Mutating a minibinder against a crotonase-family protein

The target is a crotonase/enoyl-CoA hydratase family protein from Gammaproteobacteria.

Target sequence: MSQLPVEVSIKNNIAIVSLDRADKHNALDMSMFFTIRDTIKSLKKNKHIRAVIVKGNGVDFCTGLDVKSVMQSQSNALKLLFKWWPGHANLAQYVSTGWQEIPVPVIMVLHGRVWGGGLQIALGGDFRIAHDETTFSVMEARWGLLPDMGGTIALKEQLPTDKAKLLAMTGREFNAQQALNLNVITKVSDVPMETALALAEEISQQSPDSVAAVKKLYKNAWWQSKAFALARESWYQVRILMGKNQRLKTYNQTHPEKEKPFKQRRNW

Starting binder sequence: HITEEEAEKMAAEMAAKLKERAKTATEAEVVEDIGELGALLRKFLDNGVPDETALEFLDKAFEAYLEVLQERDQ

Predicted complex (target, then binder):
């Protein structure tokens, strides 16, 4: 039986996305690229989920590009780099940047090696929770490449420019505590899946529209003029105030023993 | 009761009005302009326009407003 390289399981309104090429350390072949893209597009439309958790099966999260597999033909390189419009993500970029299109929190649960394209995918999530033995590398320089799966955007948003250059130019390996100190990850935990589930539950106590609006508002926030940012935050707040979930949240805050479930989120 | 066709026309008229104001709006006036868009959203929802339809039309008007703000900043 042929098995897809990504497994998706939904339990308690949480979608658990497992990279499932464990025997290859979840390295990115063309099938993995296409399946991640399709998974993101599917989850974007799923209004029943409250969070996405992304993890890797096996000993590693993802060790990056499967160079042997992908480099066997020019056709594969063209498929990865093709895009329909300037400013839109190509396939390689989309598997990292596309998690920002999903209007729920996306929590990356990291263990083992998080290297190259694997690190760029992890940086595409909203939060990164790593086991204390996790290792990281912006590895692309070791192959004479640059981090072109959206890494430029992600590193600029997370790190000061000199730290981002240091990591990307050296390709050096760094551990979980160093990643935390550099702001590459959100938290170190010896039980990262349990920590991620607790975070998802905590966020689920808030309105799904409020959570979606915050995520949309902060997408590209650091790249905008003040007037543009004020317009976006004002309009998103107006949309929230006209919705049912804000009223439900206010009711629940004042009647905790009679808590009502949220309605399905609006489109964000 | 507002029909979908009426809502689309009203949103387009609001978009045109707000685009003109965006050319010179101060930061405080931007907030006021969004308040007017919000009032129109309230009117649609109170008069039977389905939620997704109202948001589709008014997000489009909002995006038109943002385009003018972006052009100013260049």
């Amino acid at each position: 039986m042929s098995q897809l390289p990504v497994e998706v399981s939904i339990k308690n309104n949480i979608a658990i996305v497992s990279l499932d090429r464990a025997d290859k350390h979840n390295a990115l072949d063309m099938s993995m690229f296409f399946t991640i893209r399709d998974t993101i597009k599917s989850l974007k439309k799923n209004k029943h989920i409250r969070a996405v958790i992304v993890k890797g099966n096996g000993v590693d999260f993802c060790t990056g590009l499967d160079v042997k597999s992908v480099m066997q033909s020019q056709s594969n390189a063209l498929k990865l780099l093709f895009k329909w419009w300037p400013g839109h993500a190509n396939l390689a970029q989309y598997v990292s940047t596309g998690w920002q299109e999903i209007p729920v929190p996306v929590i990356m649960v990291l263990h083992g090696r998080v290297w190259g394209g694997g690190l760029q995918i992890a940086l595409g999530g909203d939060f990164r929770i790593a086991h204390d033995e996790t290792t990281f590398s912006v590895m692309e320089a070791r192959w004479g490449l640059l981090p072109d799966m959206g890494g430029t955007i992600a590193l600029k948003e997370q790190l000061p420019t000199d730290k981002a250059k240091l990591l990307a130019m050296t390709g050096r390996e760094f551990n979980a505590q160093q990643a935390l100190n550099l702001n590459v990850i959100t938290k170190v935990s010896d039980v990262p899946m349990e920590t991620a589930l607790a975070l998802a539950e905590e966020i689920s106590q808030q309105s799904p529209d409020s959570v979606a609006a915050v995520k949309k508002l902060y997408k590209n926030a650091w790249w905008q003029s003040k007037a543009f940012a004020l317009a976006r935050e004002s309009w998103y707040q107006v949309r929230i105030l006209m919705g049912k979930n804000q009223r439900l949240k206010t009711y629940n805050q004042t009647h905790p023993e009679k808590e009502k479930p949220f309605k399905q989120r609006r489109n964000w | 009761h507002i029909t979908e066709e009426e809502a689309e026309k009203m949103a387009a008229e609001m978009a045109a009005k707000l685009k003109e104001r965006a050319k010179t709006a101060t930061e405080a006036e931007v907030v006021e302009d969004i308040g007017e868009l919000g009032a129109l959203l309230r009117k649609f929802l109170d008069n039977g326009v389905p939620d997704e339809t109202a948001l589709e039309f008014l997000d489009k008007a909002f995006e038109a407003y943002l385009e003018v703000l972006q052009e100013r900043d260049q």

Nothing here is measured in a laboratory: every structure and every effect on binding is a computational prediction.

Step 1. What does Asp51Tyr, in the binder's third helix, do to the complex? Prediction: Computed binding goes up. Asp51 forms a salt bridge with Arg266 in a target loop, whereas tyrosine packs against that arginine, plausibly offering it a broad aromatic surface. Elsewhere, binder Leu69 reaches target Ala227 and binder Gln70 hydrogen-bonds to target Gln224, while binder Glu52 and Leu55 lose touch with target Lys47 and Arg266, respectively. This design becomes the parent, the best so far and the basis for further mutations.

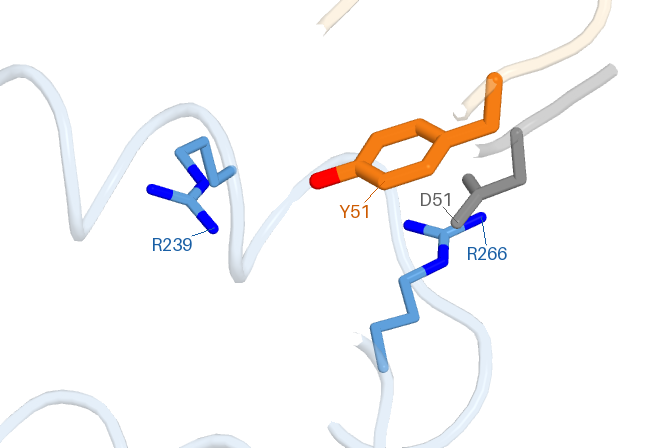
Asp51Tyr beside target Arg239 and Arg266, with the old side chain gray, the new one orange and target residues blue. These views use one predicted model apiece and draw its polar contacts as dashes; only those that persist from model to model count as bonds in the text.

Step 2. How does Asp59Leu, further along the same helix, fare? Prediction: The modelled interface deteriorates sharply, with no reliable pose. In the parent, Asp59 hydrogen-bonds to target Trp235 and forms a salt bridge with target Arg239. Leucine is similar in shape but can do neither, which probably leaves both polar groups without a partner. Asp59 stays.

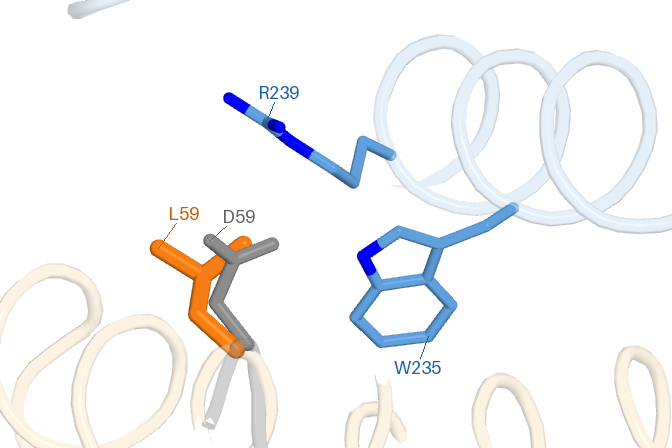
Asp59Leu, laid onto the parent's pose, with target Trp235 and Arg239.

Step 3. What follows from Arg42Asp in the binder's second helix? Prediction: It ranks far worse, and the binder cannot be placed with confidence. Arg42 lies against target Met242, presumably using the hydrocarbon stretch of its long side chain. Aspartate shortens that reach and reverses the charge, and either change could be responsible. The parent keeps arginine.

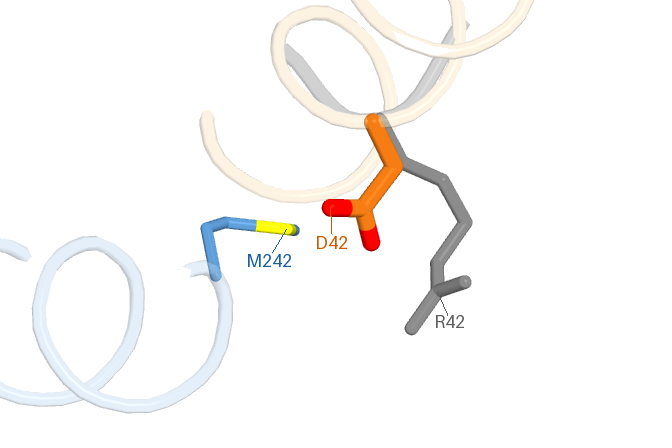
Arg42Asp, laid onto the parent's pose, with target Met242.

Step 4. What is the effect of Phe62Tyr, midway along the third helix? Prediction: The mutation is predicted to destabilize the complex severely. Phe62 nestles against Ala231, Arg232 and Trp235 of the target helix, but the tyrosine variant finds no convincing pose. Only a hydroxyl is added, which suggests that the site has little room for it or no partner to offer it. Phe62 is retained.

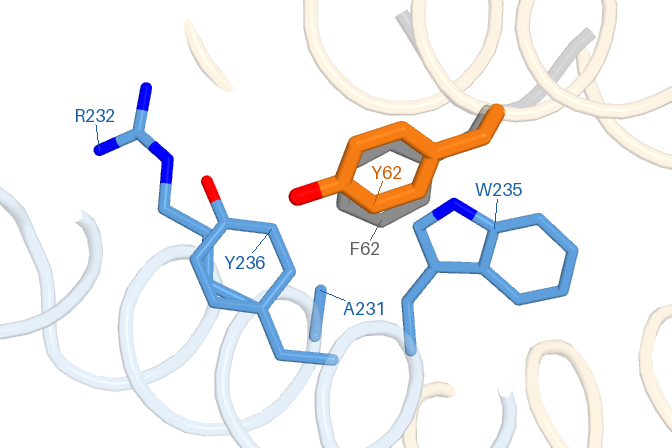
Phe62Tyr among target Ala231, Arg232, Trp235 and Tyr236.

Step 5. Where does Val30Ile + Asp33Asn + Tyr51Asp, spanning the second and third helices, leave the design? Prediction: Computed binding goes down steeply, and the pose becomes uncertain. In the parent, Val30 touches target Ala231, Asp33 has no lasting target contact, and Tyr51 rests on target Arg266. Undoing step 1 may contribute, as may extra bulk at position 30, but the effects cannot be separated. None of these mutations is kept.

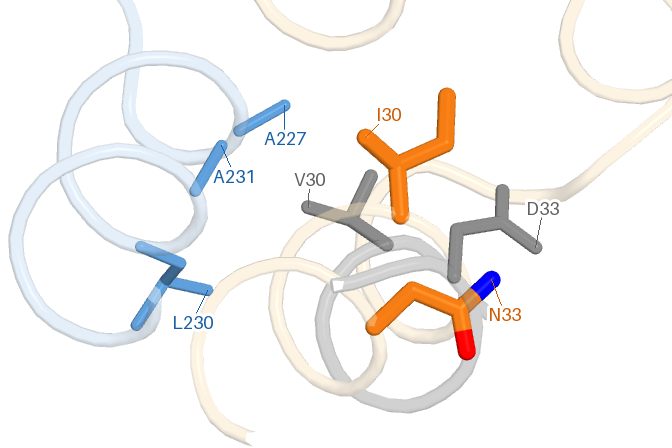
Val30Ile and Asp33Asn, laid onto the parent's pose, with target Ala227, Leu230 and Ala231.

Step 6. How does Leu66Asn, in the third helix, compare with the parent? Prediction: It outperforms the parent in silico. Leucine packs against target Phe228 and Arg232, while asparagine keeps only the Phe228 contact. Losing a contact does not explain the gain, though a polar amide may be comfortable near the charged arginine. Asn66 joins Tyr51 in the new parent.

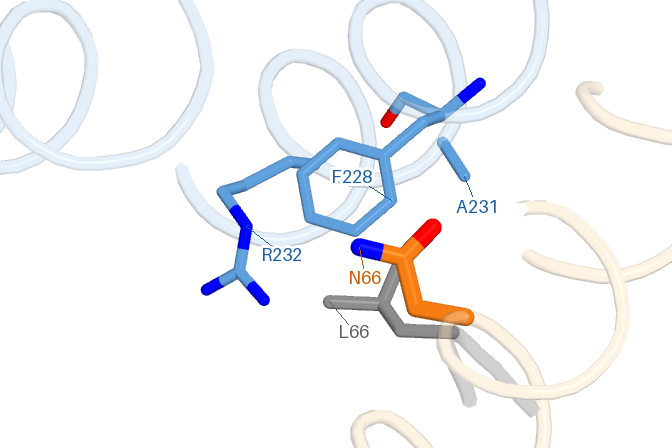
Leu66Asn with target Phe228, Ala231 and Arg232.

Step 7. What happens with Glu52Leu, early in the third helix? Prediction: The design ranks much worse and has no dependable pose. Glu52 only grazes target Arg266 and Asn267 in the parent, so direct contacts hardly account for a loss this large. Perhaps its negative charge complements this polar, basic region in a way leucine cannot. Glutamate remains.

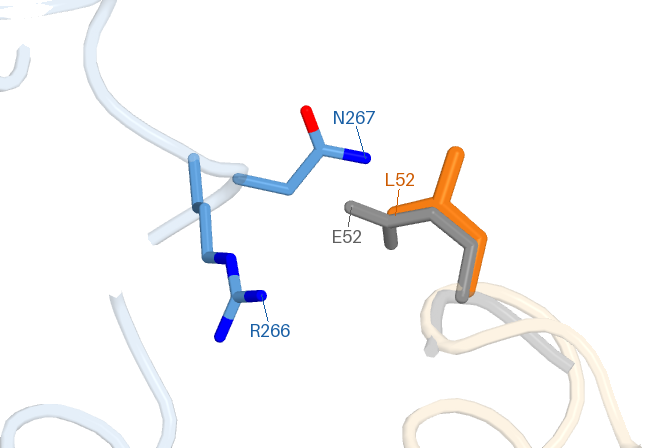
Glu52Leu near target Arg266 and Asn267.

Step 8. What comes of Glu27Asp + Leu37Ala + Tyr51Asp, two mutations in the second helix and one in the third? Prediction: The variant underperforms badly in silico, with no trustworthy placement on the target. The parent's Glu27 lies against target Lys226 and Leu230, its Leu37 against target Trp235, and its Tyr51 against target Arg266. All these side chains shrink, so lost packing is a reasonable guess, but no single mutation can be blamed. The parent is unchanged.

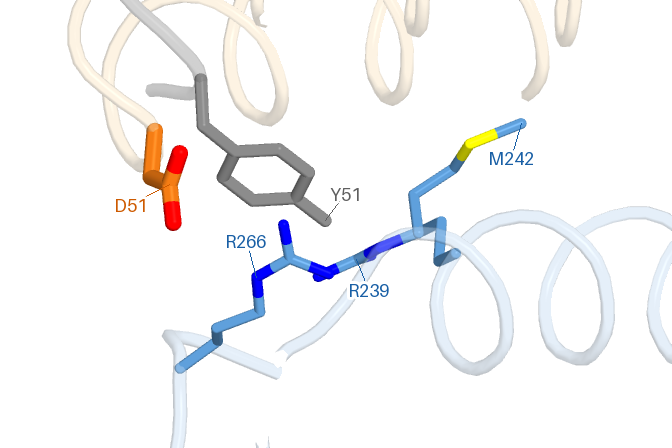
Tyr51Asp with target Arg239, Met242 and Arg266.

Step 9. What does Phe62Glu do in the middle of the third helix? Prediction: Computed binding goes down by a wide margin. Glutamate still touches target Arg232 and Trp235 and adds a salt bridge to the arginine, but gives up target Ala231. Binder Glu63 loses its own bridge to Arg232, and binder Gln70 lets go of target Gln224 and Phe228.

There are gains, with binder Leu41 meeting target Trp235 and binder Tyr51 hydrogen-bonding to target Arg266, yet they apparently cannot replace a well-fitted nonpolar ring. Phe62 stays.

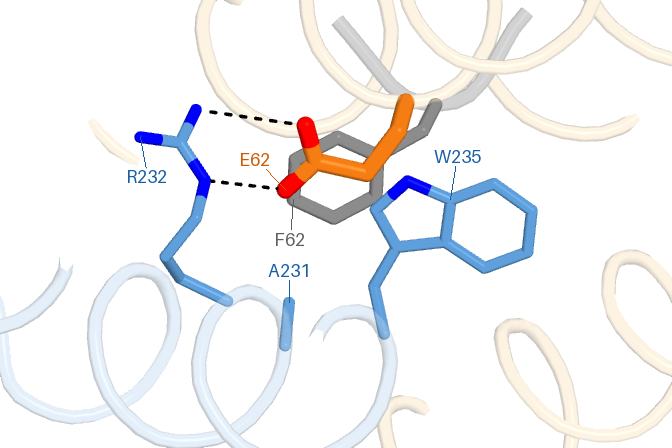
Phe62Glu with target Ala231, Arg232 and Trp235.

Step 10. How does the second helix respond to Val30Pro? Prediction: The modelled interface deteriorates drastically, and no clear pose emerges. Valine provides a compact nonpolar contact with target Ala231. Proline lacks the backbone NH used in helical hydrogen bonding, so it may distort the helix as well as disturb that contact. Valine is kept.

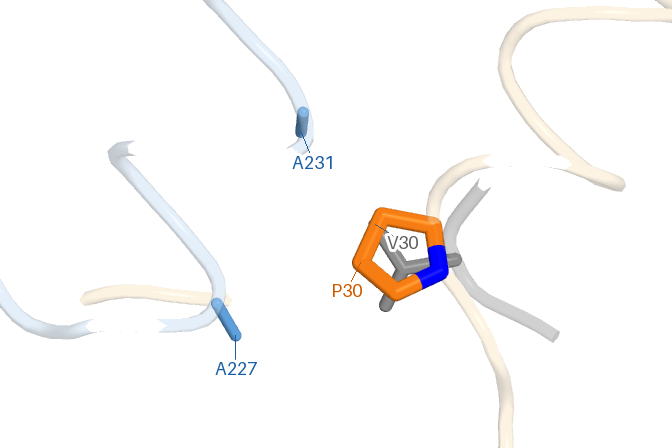
Val30Pro with target Ala227 and Ala231.

Step 11. What is the result of Leu37Ala + Glu63Lys + Asn66Ser, across the second and third helices? Prediction: This combination ranks far below the parent. Ala37 still touches target Trp235 and Ser66 still touches target Phe228, but Lys63 loses the salt bridge that glutamate makes with target Arg232. Binder Val30 picks up target Leu230, and binder Gln70 hydrogen-bonds to the backbone of target Ser225.

Charge repulsion at position 63 and thinner cover over the tryptophan are both plausible causes, though neither is tested alone. The set is discarded.

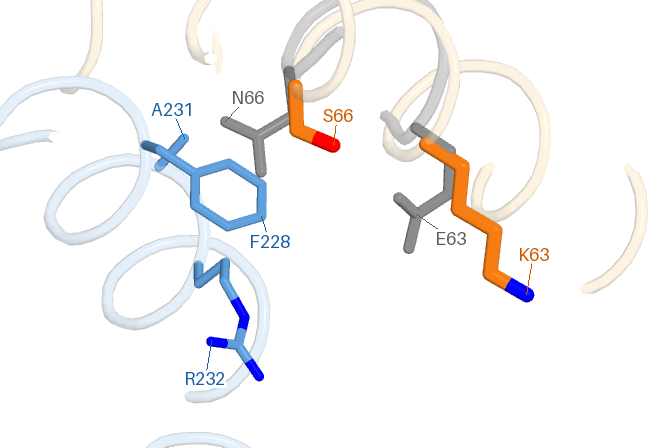
Asn66Ser and Glu63Lys with target Phe228, Ala231 and Arg232.

Step 12. How does Tyr51Phe, near the start of the third helix, turn out? Prediction: It is predicted to destabilize the complex strongly. Phenylalanine keeps tyrosine's packing on target Arg266 and adds target Met242, while binder Glu52 gains a salt bridge to Arg266. These contacts do not explain the drop. Since only the hydroxyl is removed, a ring alone seems insufficient here, and Tyr51 remains.

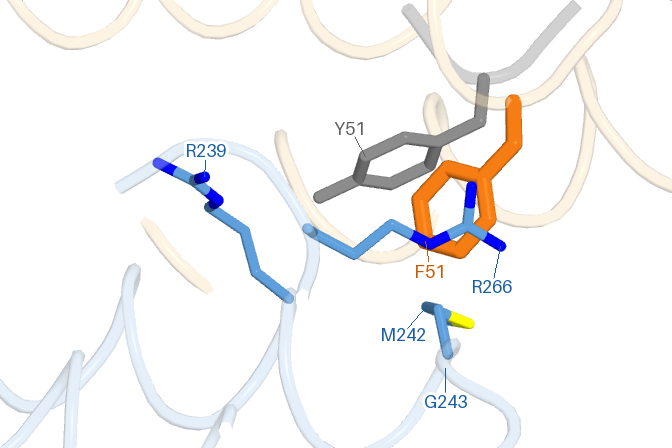
Tyr51Phe with target Arg239, Met242, Gly243 and Arg266.

Step 13. What does Glu27Asp do on its own in the second helix? Prediction: The modelled interface improves. Like glutamate, aspartate packs against target Lys226 and Leu230, and it also forms a salt bridge with the lysine. The shorter side chain may position the charge better. This mutation is also part of step 8, so the loss there probably stems from its companions or from the combination. Asp27 enters the parent.

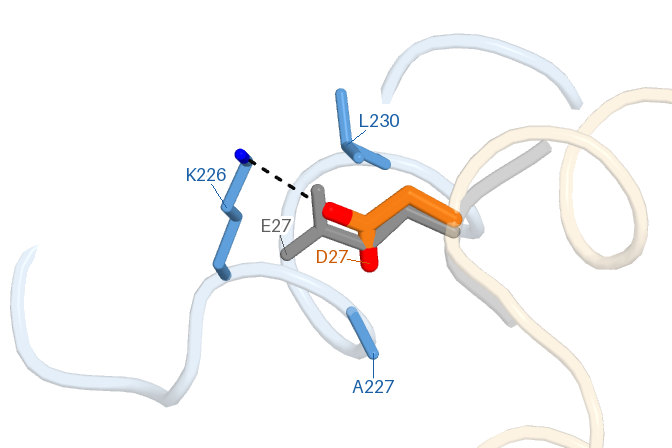
Glu27Asp with target Lys226, Ala227 and Leu230.

Step 14. What changes with Phe62Leu in the third helix? Prediction: It underperforms the parent heavily in silico. Leucine retains target Arg232 and Trp235 but misses target Ala231. Binder Tyr65 now touches that alanine and binder Val30 meets target Leu230, while binder Asp59 loses its salt bridge to target Arg239. Taken with the tyrosine and glutamate variants, this suggests that the site needs phenylalanine's particular shape as well as its nonpolar character. The parent keeps Phe62.

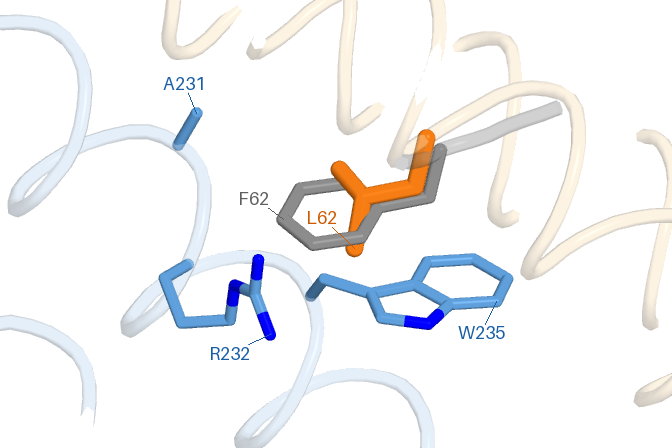
Phe62Leu with target Ala231, Arg232 and Trp235.

Step 15. How does Leu55Thr + Asn66Gly + Glu67Arg, all in the third helix, perform? Prediction: Computed binding goes up. Thr55 packs against target Arg239, as leucine does. In the current parent, Asn66 rests on target Phe228 and hydrogen-bonds to its backbone and to target Arg232, whereas glycine merely brushes Phe228. Arg67 also brushes that ring, where glutamate has no consistent contact.

Elsewhere, binder Tyr51 gains packing on target Met242 and a hydrogen bond to the backbone of target Arg239, and binder Glu52 regains its salt bridge with target Lys47. Binder Asp27 loses its hold on target Lys226 and Leu230. The binder may be settling more closely around position 51, but no individual mutation can take the credit. All three pass into the parent.

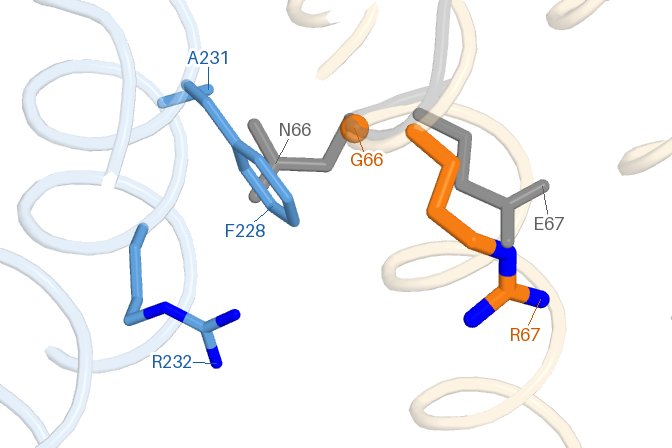
Asn66Gly and Glu67Arg with target Phe228, Ala231 and Arg232.

Step 16. What about Glu63Asp, also in the third helix? Prediction: The design ranks worse. Both acids form a salt bridge with target Arg232, so the contacts alone do not separate them. Aspartate's shorter reach or lower helix propensity may be the cost. Glu63 is retained.

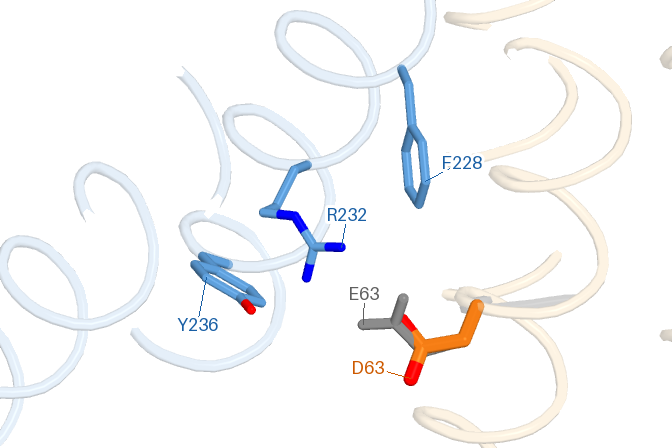
Glu63Asp with target Phe228, Arg232 and Tyr236.

The best design overall comes from step 15 and differs from the start by Glu27Asp + Asp51Tyr + Leu55Thr + Leu66Gly + Glu67Arg. It ranks far better than the starting binder, and its interface is predicted with confidence.

Final binder sequence: HITEEEAEKMAAEMAAKLKERAKTATDAEVVEDIGELGALLRKFLDNGVPYETATEFLDKAFEAYGRVLQERDQ

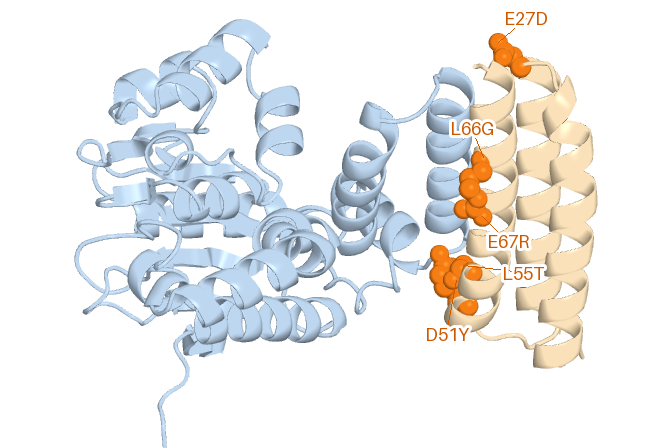
The final complex, with the target pale blue, the binder pale orange and side chains that differ from the start shown as orange spheres.

What does this target want from a binder? The predictions favor nonpolar cover along the target helix bearing Ala231, Trp235 and Met242. Binder Val30, Ile34, Leu37, Leu41, Leu45 and Leu58 supply it, helped by the long side chain of Arg42. At position 62, phenylalanine is strongly preferred to tyrosine, leucine or glutamate.

Around this core, the models favor acids facing the target's basic residues: Asp59 for Arg239 and the Trp235 ring NH, Glu63 for Arg232, and Glu52 for Lys47 and the loop at Arg266 and Asn267. Position 51 does best with tyrosine, which offers both packing and a hydrogen bond. Binder Leu69 and Gln70 hold the other end, at target Ala227 and Ser225, while position 66 does not appear to need a large hydrophobic residue.

The predictions argue against leucine at 52 or 59, aspartate at 42 or 63, proline at 30, and removing the hydroxyl of Tyr51. They also caution against trusting an added contact by itself, since several variants gain one and still rank far worse.